# Mutations in a nanobody designed against an Acinetobacter DUF3168 protein

The starting design was a nanobody (VHH) that lay against its target, a DUF3168 domain-containing protein from Acinetobacter, through its CDR loops and part of its framework.

Target sequence: MTAPIYELLDASEDVKSFLESGGVLRAYEFGLASDSPKKPYLVWQDISGTPQNNLDCPALVDHISIQFDVYAETPDDLLQIKNAVRRALEKDNSCTITGLRGNSRESDTKLYRTGFDTNWFVDR

Starting nanobody: QLQLVESGGGLVQAGGSMRLSCAASGSVETRSAGWHRQAPGKQRELVAAIFPYGTQYDDSVKGRFTISRDNTKNTVYLQMNSLKVEDTAVYYCARTDISSRDKIYWGQGTQVTVSS

Co-folded model of the target and the binder:
Amino acid sequence: MTAPIYELLDASEDVKSFLESGGVLRAYEFGLASDSPKKPYLVWQDISGTPQNNLDCPALVDHISIQFDVYAETPDDLLQIKNAVRRALEKDNSCTITGLRGNSRESDTKLYRTGFDTNWFVDR
Amino acid sequence: QLQLVESGGGLVQAGGSMRLSCAASGSVETRSAGWHRQAPGKQRELVAAIFPYGTQYDDSVKGRFTISRDNTKNTVYLQMNSLKVEDTAVYYCARTDISSRDKIYWGQGTQVTVSS
């Protein structure tokens, strides 16, 4: 009952060019990242699930929302990584980009942060 | 609320095998789980994670360690083969809860010591 986030990212050479080093892809589900991940890195979080019921269809689908956040040491890296991640996710036809967030800077870590929201429909 | 009980750690010779277990007490549906480790003087790092649609491994353990789960026992496992001295650490189970999307639960940790 969720989207294949890690699989899609791990299959993308563009994403790996920014986020993989030493055989480690720096993409984490919320809460599972290492304490101080090497930069840059990506975090995703499943933030909601909404069942979809259609009068003309006996099959049910779920509508889930997933937030993505990119952390990097420069704004240029943020943009490049954001675009690579979006392209990788959009290879799945169930993915729709629903919101884009502007860049910000974390006060404690001084990392630049950006992100976007997605919606997915998945079979029940 | 959710309590995690890790077991299976101990002393093992290099080249040996060990299986860690992480049982969740109570009735809970978890979305994802992970094993982390912390060696002396180092920060906690992700070793392996299991998602509904796949698994993730640190490169240093890929091919040697396998994360798996048994939903009927609400338990997550880490099978560790071909152990090396550098695998010595305290291993922690982490789990996410469907109902508490911004919460992660940690076990108390289990020591794994690999002797040469």

Residues are numbered sequentially along each chain, not by an antibody scheme. In CDR1, R31 formed a salt bridge and S32 a hydrogen bond with target E29. CDR2 covered the target's N-terminal segment, with binder F51 against target Y6, E29 and W44. CDR3 reached target G31 and Q45, while framework residues H36, R44 and L46 held the target loop from L32 to D35.

Every structure and binding outcome described here was predicted computationally rather than measured. Each mutant was made from, and compared with, the best design so far, called the incumbent.

## 1. T96→Y/R101→P

In CDR3, T96 grazed target E29 and F30, and the R101 backbone hydrogen-bonded to target Q45. Substituting tyrosine and proline was predicted to impair binding severely. No reliable complex emerged. Proline restricts the backbone and lacks an amide hydrogen, so it may have disrupted the loop.

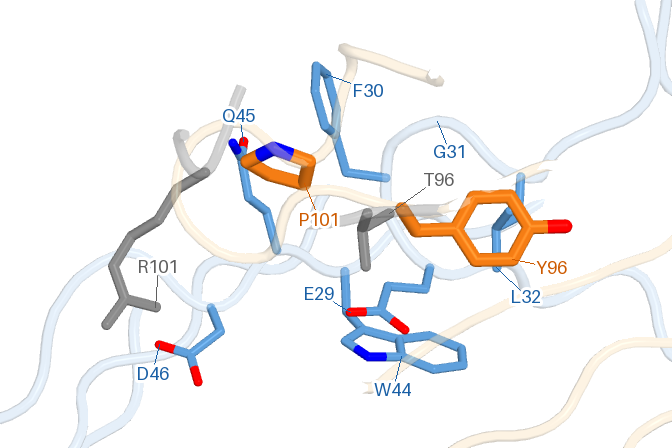
R101→P and T96→Y overlaid on the incumbent's pose near target E29, F30 and Q45, with old side chains gray, new ones orange and target residues blue. These views use one predicted model apiece and draw its polar contacts as dashes; the discussion ignores those that don't recur across predictions.

## 2. P52→Y/I104→S

P52 in CDR2 rested on target T2, and I104 in CDR3 on target G31. This pair was predicted to be very harmful, leaving the nanobody's placement uncertain. Loss of hydrophobic cover over target G31 was a plausible cause, although neither mutation was isolated.

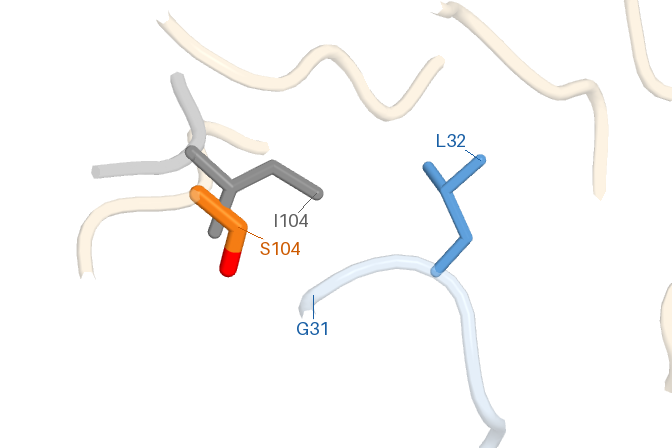
I104→S beside target G31 and L32.

## 3. D102→P/I104→D

Binder D102 brushed target F30 and Q45, while I104 covered target G31. Predicted binding deteriorated sharply, and no dependable pose was found. A stiffened CDR3 or a carboxylate in a nonpolar contact could each have been responsible.

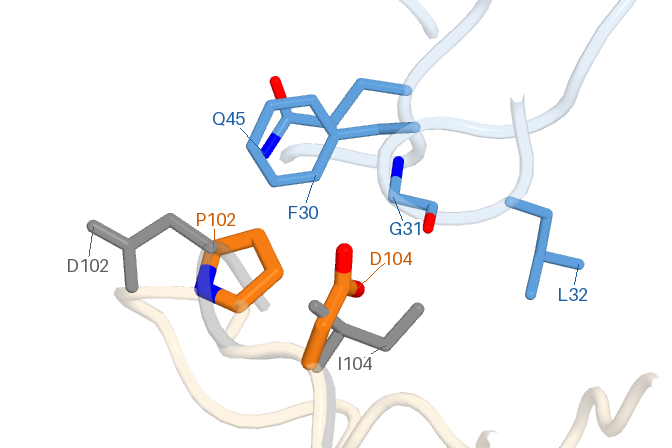
D102→P and I104→D overlaid on the incumbent's pose near target F30, G31, L32 and Q45.

## 4. Y53→A/K103→L/I104→H

Y53 in CDR2 lay along target T2, A3 and P4 and hydrogen-bonded to the T2 backbone. Binder K103 had no lasting contact, and I104 met target G31. The mutations were predicted to impair binding greatly. Without a credible complex the cause remained unclear, though position 104 had again lost its aliphatic side chain.

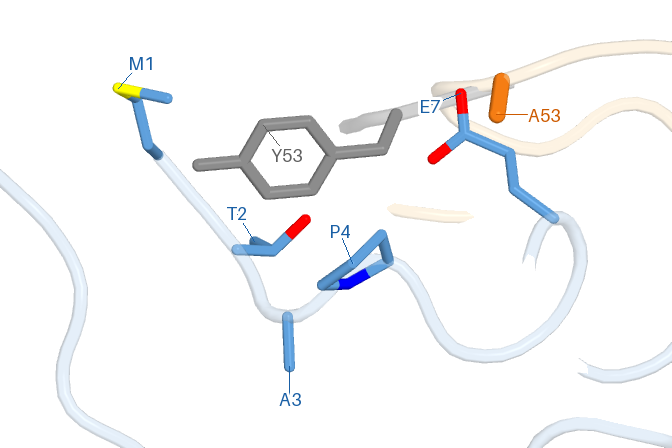
Y53→A near target M1 to P4 and E7.

## 5. F51→Y/T96→N

Binder F51 sat against target Y6, E29 and W44, whereas T96 scarcely reached target E29 and F30. Together the mutations were predicted to improve binding, and this mutant became the incumbent. Y51 kept the aromatic packing and added target L32, N96 hydrogen-bonded to target E29, and binder Q56 gained contact with target Y28. Either fuller packing or the new partner for the carboxylate might have helped.

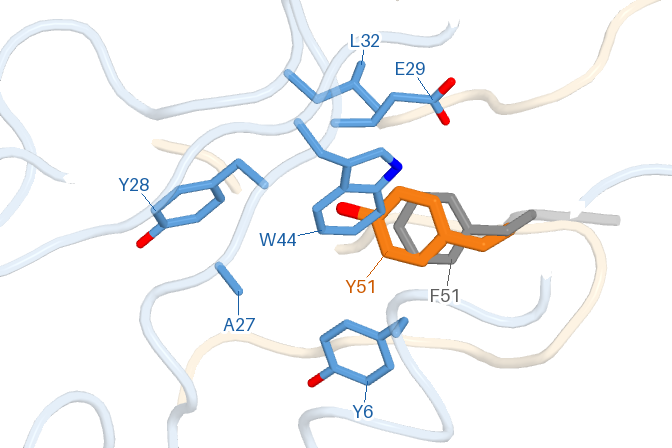
F51→Y among target Y6, E29, L32 and W44.

## 6. S32→N/D58→E/A94→S

Binder S32 hydrogen-bonded to target E29, while D58 and A94 lightly touched target V24 and L32, respectively. The combination was predicted to be highly harmful and gave no trustworthy pose. Asparagine may have been too large for the serine's place, but the other mutations could have contributed.

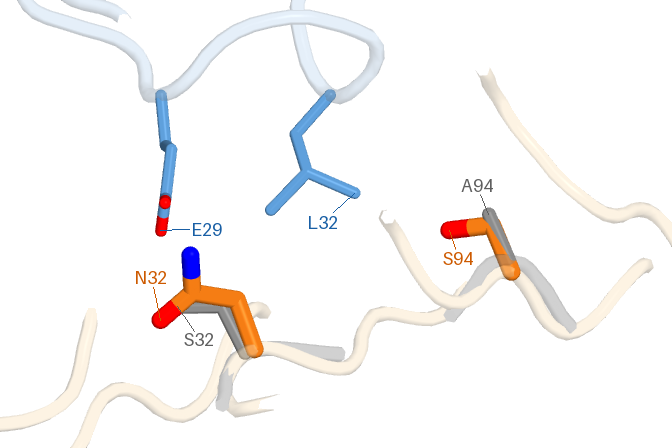
S32→N and A94→S overlaid on the incumbent's pose near target E29 and L32.

## 7. A49→H/Y53→N/T55→Y

Within CDR2, A49 skimmed target L32, Y53 covered target M1 to P4, and T55 grazed target Y6. A large loss of binding was predicted, with no settled placement. Bulkier residues at 49 and 55 may have crowded the interface.

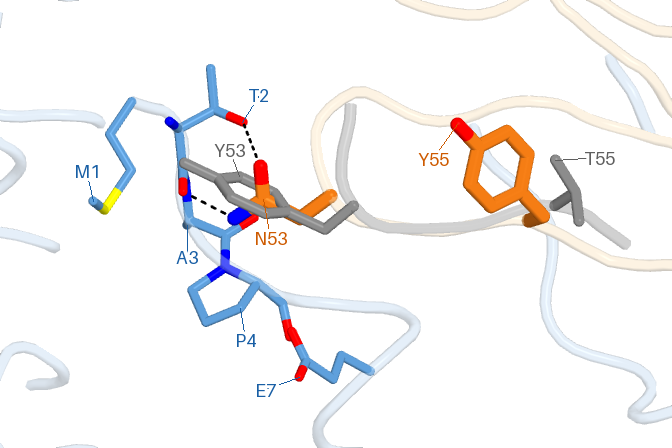
Y53→N and T55→Y near target M1 to P4 and E7.

## 8. N96→R/I98→S/K103→Q

Of these CDR3 residues, only N96 had a steady contact, its hydrogen bond to target E29. The mutations were predicted to be harmless but brought no gain, so the incumbent stayed. R96 formed a salt bridge with target E29 and bonded to the target F30 backbone. Binder R101 lost its packing against target I47 and S48, perhaps offsetting those additions.

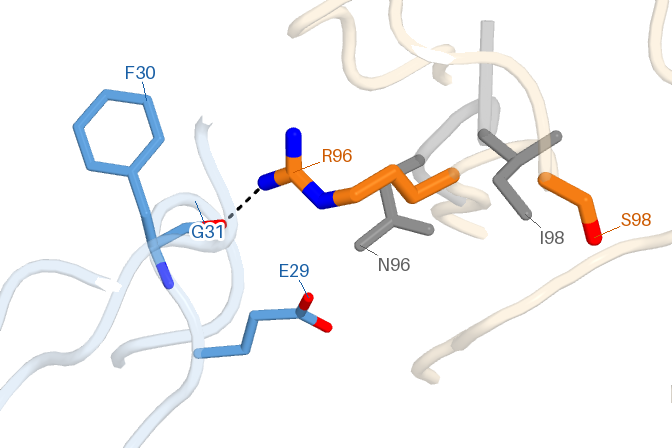
N96→R and I98→S with target E29, F30 and G31.

## 9. R101→N

In the incumbent, R101 stretched along target D46, I47 and S48, forming a salt bridge with D46 and a hydrogen bond to the I47 backbone. Asparagine left predicted binding essentially unchanged and was not adopted. N101 made no persistent contact, suggesting that the arginine's extensive interactions were dispensable.

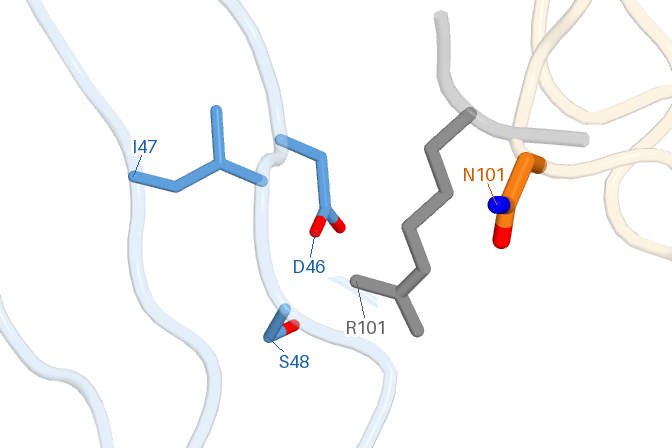
R101→N beside target D46, I47 and S48.

## 10. P52→Y/R101→Q/I104→L

Binder P52 contacted target T2, R101 spanned target D46 to S48, and I104 covered target G31 and L32. The set was predicted to be neutral and was not retained. Y52 packed against target M1 and T2, Q101 bonded to the target S48 backbone, and L104 stayed on target G31. Tolerance of Y52 here pointed toward I104→S as the problem in mutant 2.

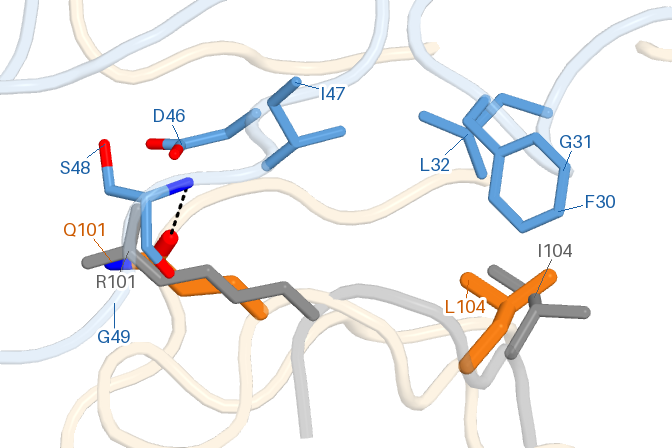
R101→Q and I104→L near target G31, L32 and D46 to G49.

## 11. N96→Y/I104→L

Binder N96 hydrogen-bonded to target E29, and I104 lay on target G31 and L32. These mutations were predicted to be helpful, and both were carried forward. Y96 packed against target E29 and bonded to the target F30 backbone, L104 retained target G31, and binder Y51 gained a bond to the target E29 backbone. Tyrosine probably suited position 96 by combining a broad ring with a hydrogen-bonding tip, which implicated proline in mutant 1.

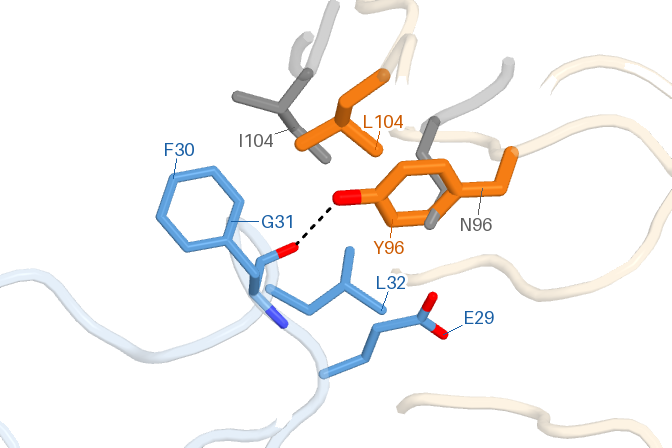
N96→Y and I104→L beside target E29 to L32.

## 12. E29→S/P52→S

The binder's own E29, in CDR1, had no stable target contact, while P52 rested on target T2. The serines were predicted to impair binding and were discarded. S52 hardly reached target T2, binder Y51 lost its contacts with target E29, and binder L46 left target L32. Reduced packing at 52 may have loosened CDR2.

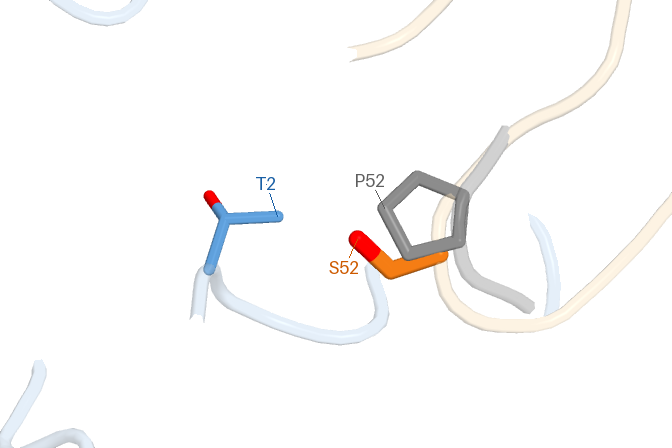
P52→S beside target T2.

## 13. D102→N

Binder D102 made only glancing contact with target D46. Removing its charge had no appreciable predicted effect, and the incumbent stood. N102 remained just as peripheral, suggesting that any repulsion between the aspartates mattered little.

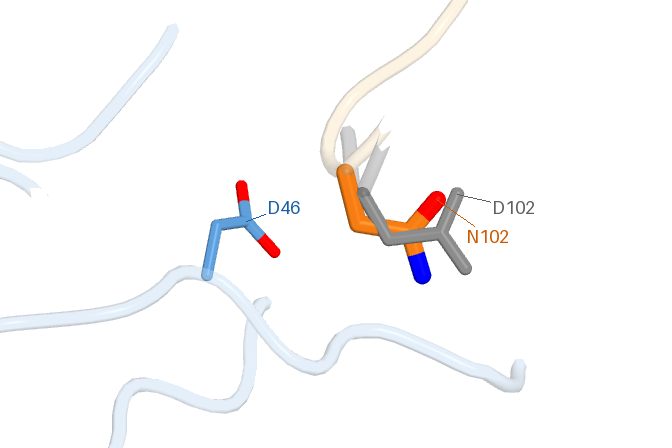
D102→N beside target D46.

## 14. Y53→S/D97→I/D102→N

Binder Y53 now lay against target A3, P4 and E7, D97 had no regular partner, and D102 brushed target D46. Binding was predicted to improve, making this the incumbent. S53 kept contact with target P4 and hydrogen-bonded to the target E7 backbone, while I97 and N102 gained nothing. The small hydroxyl side chain may have fitted better beside the target helix, although its contribution was not isolated.

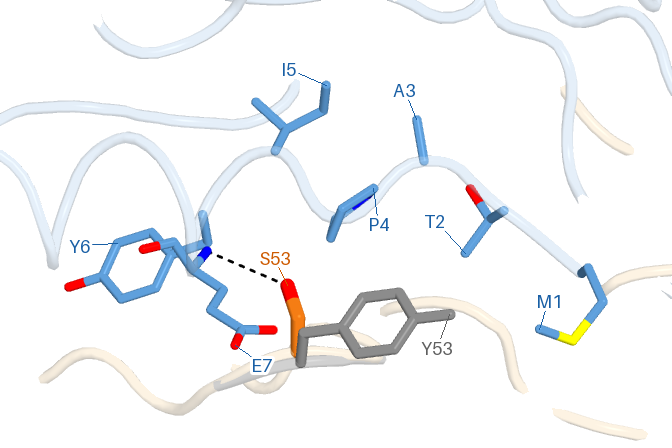
Y53→S alongside target M1 to E7.

## 15. P52→R

Binder P52 still rested on target T2. Arginine was predicted to be helpful and was kept. R52 packed against target T2 and P4 and bonded to the T2 backbone. Binder S53 gave up its previous contacts, but the backbones of R52, S53 and G54 now hydrogen-bonded to target E7. Removing proline frees a backbone amide, which probably helped the turn cradle this glutamate.

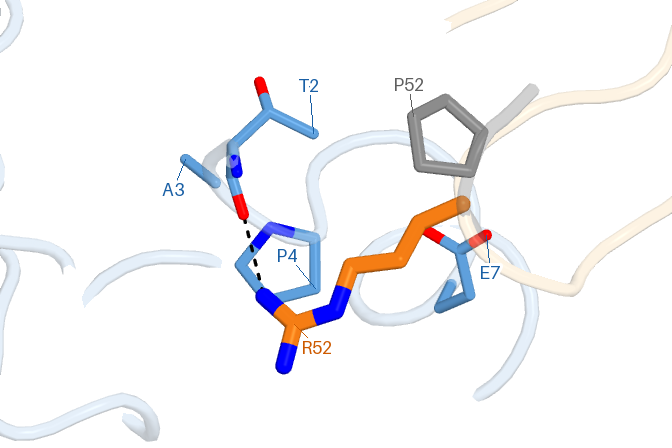
P52→R near target T2, A3, P4 and E7.

## 16. Y96→T

This reversion removed the binder tyrosine that covered target E29 and bonded to the target F30 backbone. It was predicted to impair binding severely. T96 only grazed those residues, and binder L46 and L104 both lost target L32. New contacts, including a salt bridge from binder R31 to target D46, did not compensate. The single mutation showed the importance of Y96, which probably also steadied neighboring packing.

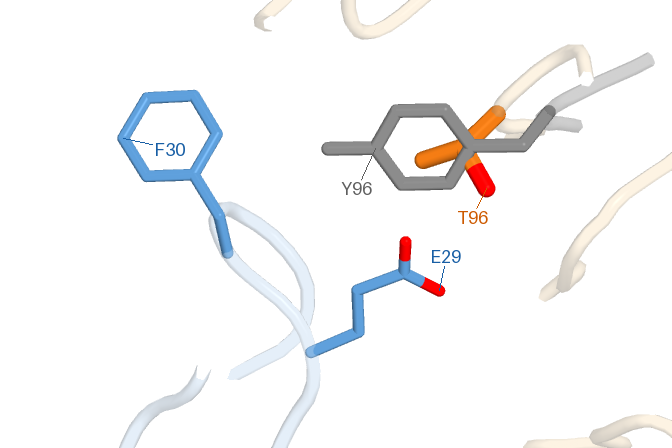
Y96→T beside target E29 and F30.

## 17. Q56→Y/N102→L

Q56 in CDR2 packed against target Y6 and Y28 and hydrogen-bonded to the backbones of target L25 and A27. Binder N102 skirted target D46 to G49. The pair was predicted to be very harmful, yielding no convincing complex. A rigid tyrosine probably could not reproduce the glutamine's bonds, though an effect of leucine was not excluded.

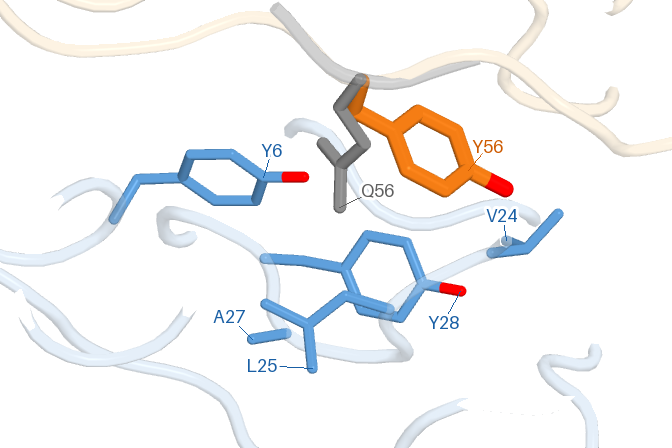
Q56→Y overlaid on the incumbent's pose near target Y6, L25, A27 and Y28.

## Final design and target preferences

Mutant 15 was the best design overall, carrying F51→Y/P52→R/Y53→S/T96→Y/D97→I/D102→N/I104→L. It was predicted to bind far better than the starting nanobody, with a confidently modelled interface.

Final sequence: QLQLVESGGGLVQAGGSMRLSCAASGSVETRSAGWHRQAPGKQRELVAAIYRSGTQYDDSVKGRFTISRDNTKNTVYLQMNSLKVEDTAVYYCARYIISSRNKLYWGQGTQVTVSS

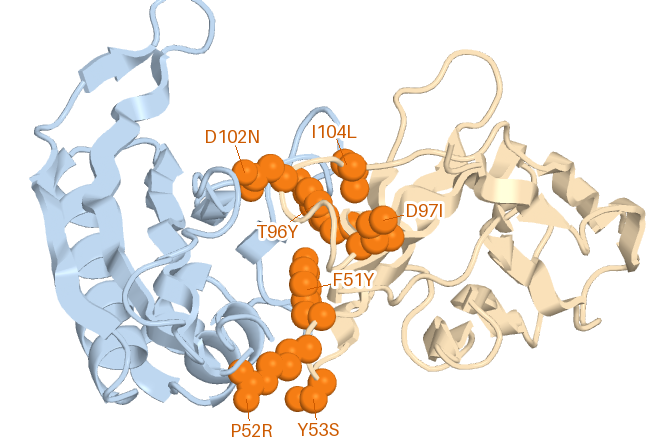
The final complex, with the target pale blue, the binder pale orange and side chains that differ from the start as orange spheres.

The predictions favored a binder that surrounded target E29 with a positive charge at 31, a small hydrogen-bond donor at 32 and, best supported, a tyrosine at 96. In CDR2 they favored an aromatic residue at 51 against target Y6 and W44, arginine at 52 in a turn presenting its backbone to target E7, and glutamine at 56 bonded to the target backbone. Isoleucine or leucine suited position 104 over target G31, while framework H36, R44 and L46, never mutated, held the adjoining target loop.

Binder positions 101 and 102 tolerated neutral amide side chains. The predictions disfavored threonine at 96 and, on evidence from combined mutations only, proline at 101 or 102, polar residues at 104, serine at 52, and added bulk at 32, 49, 55 or 56.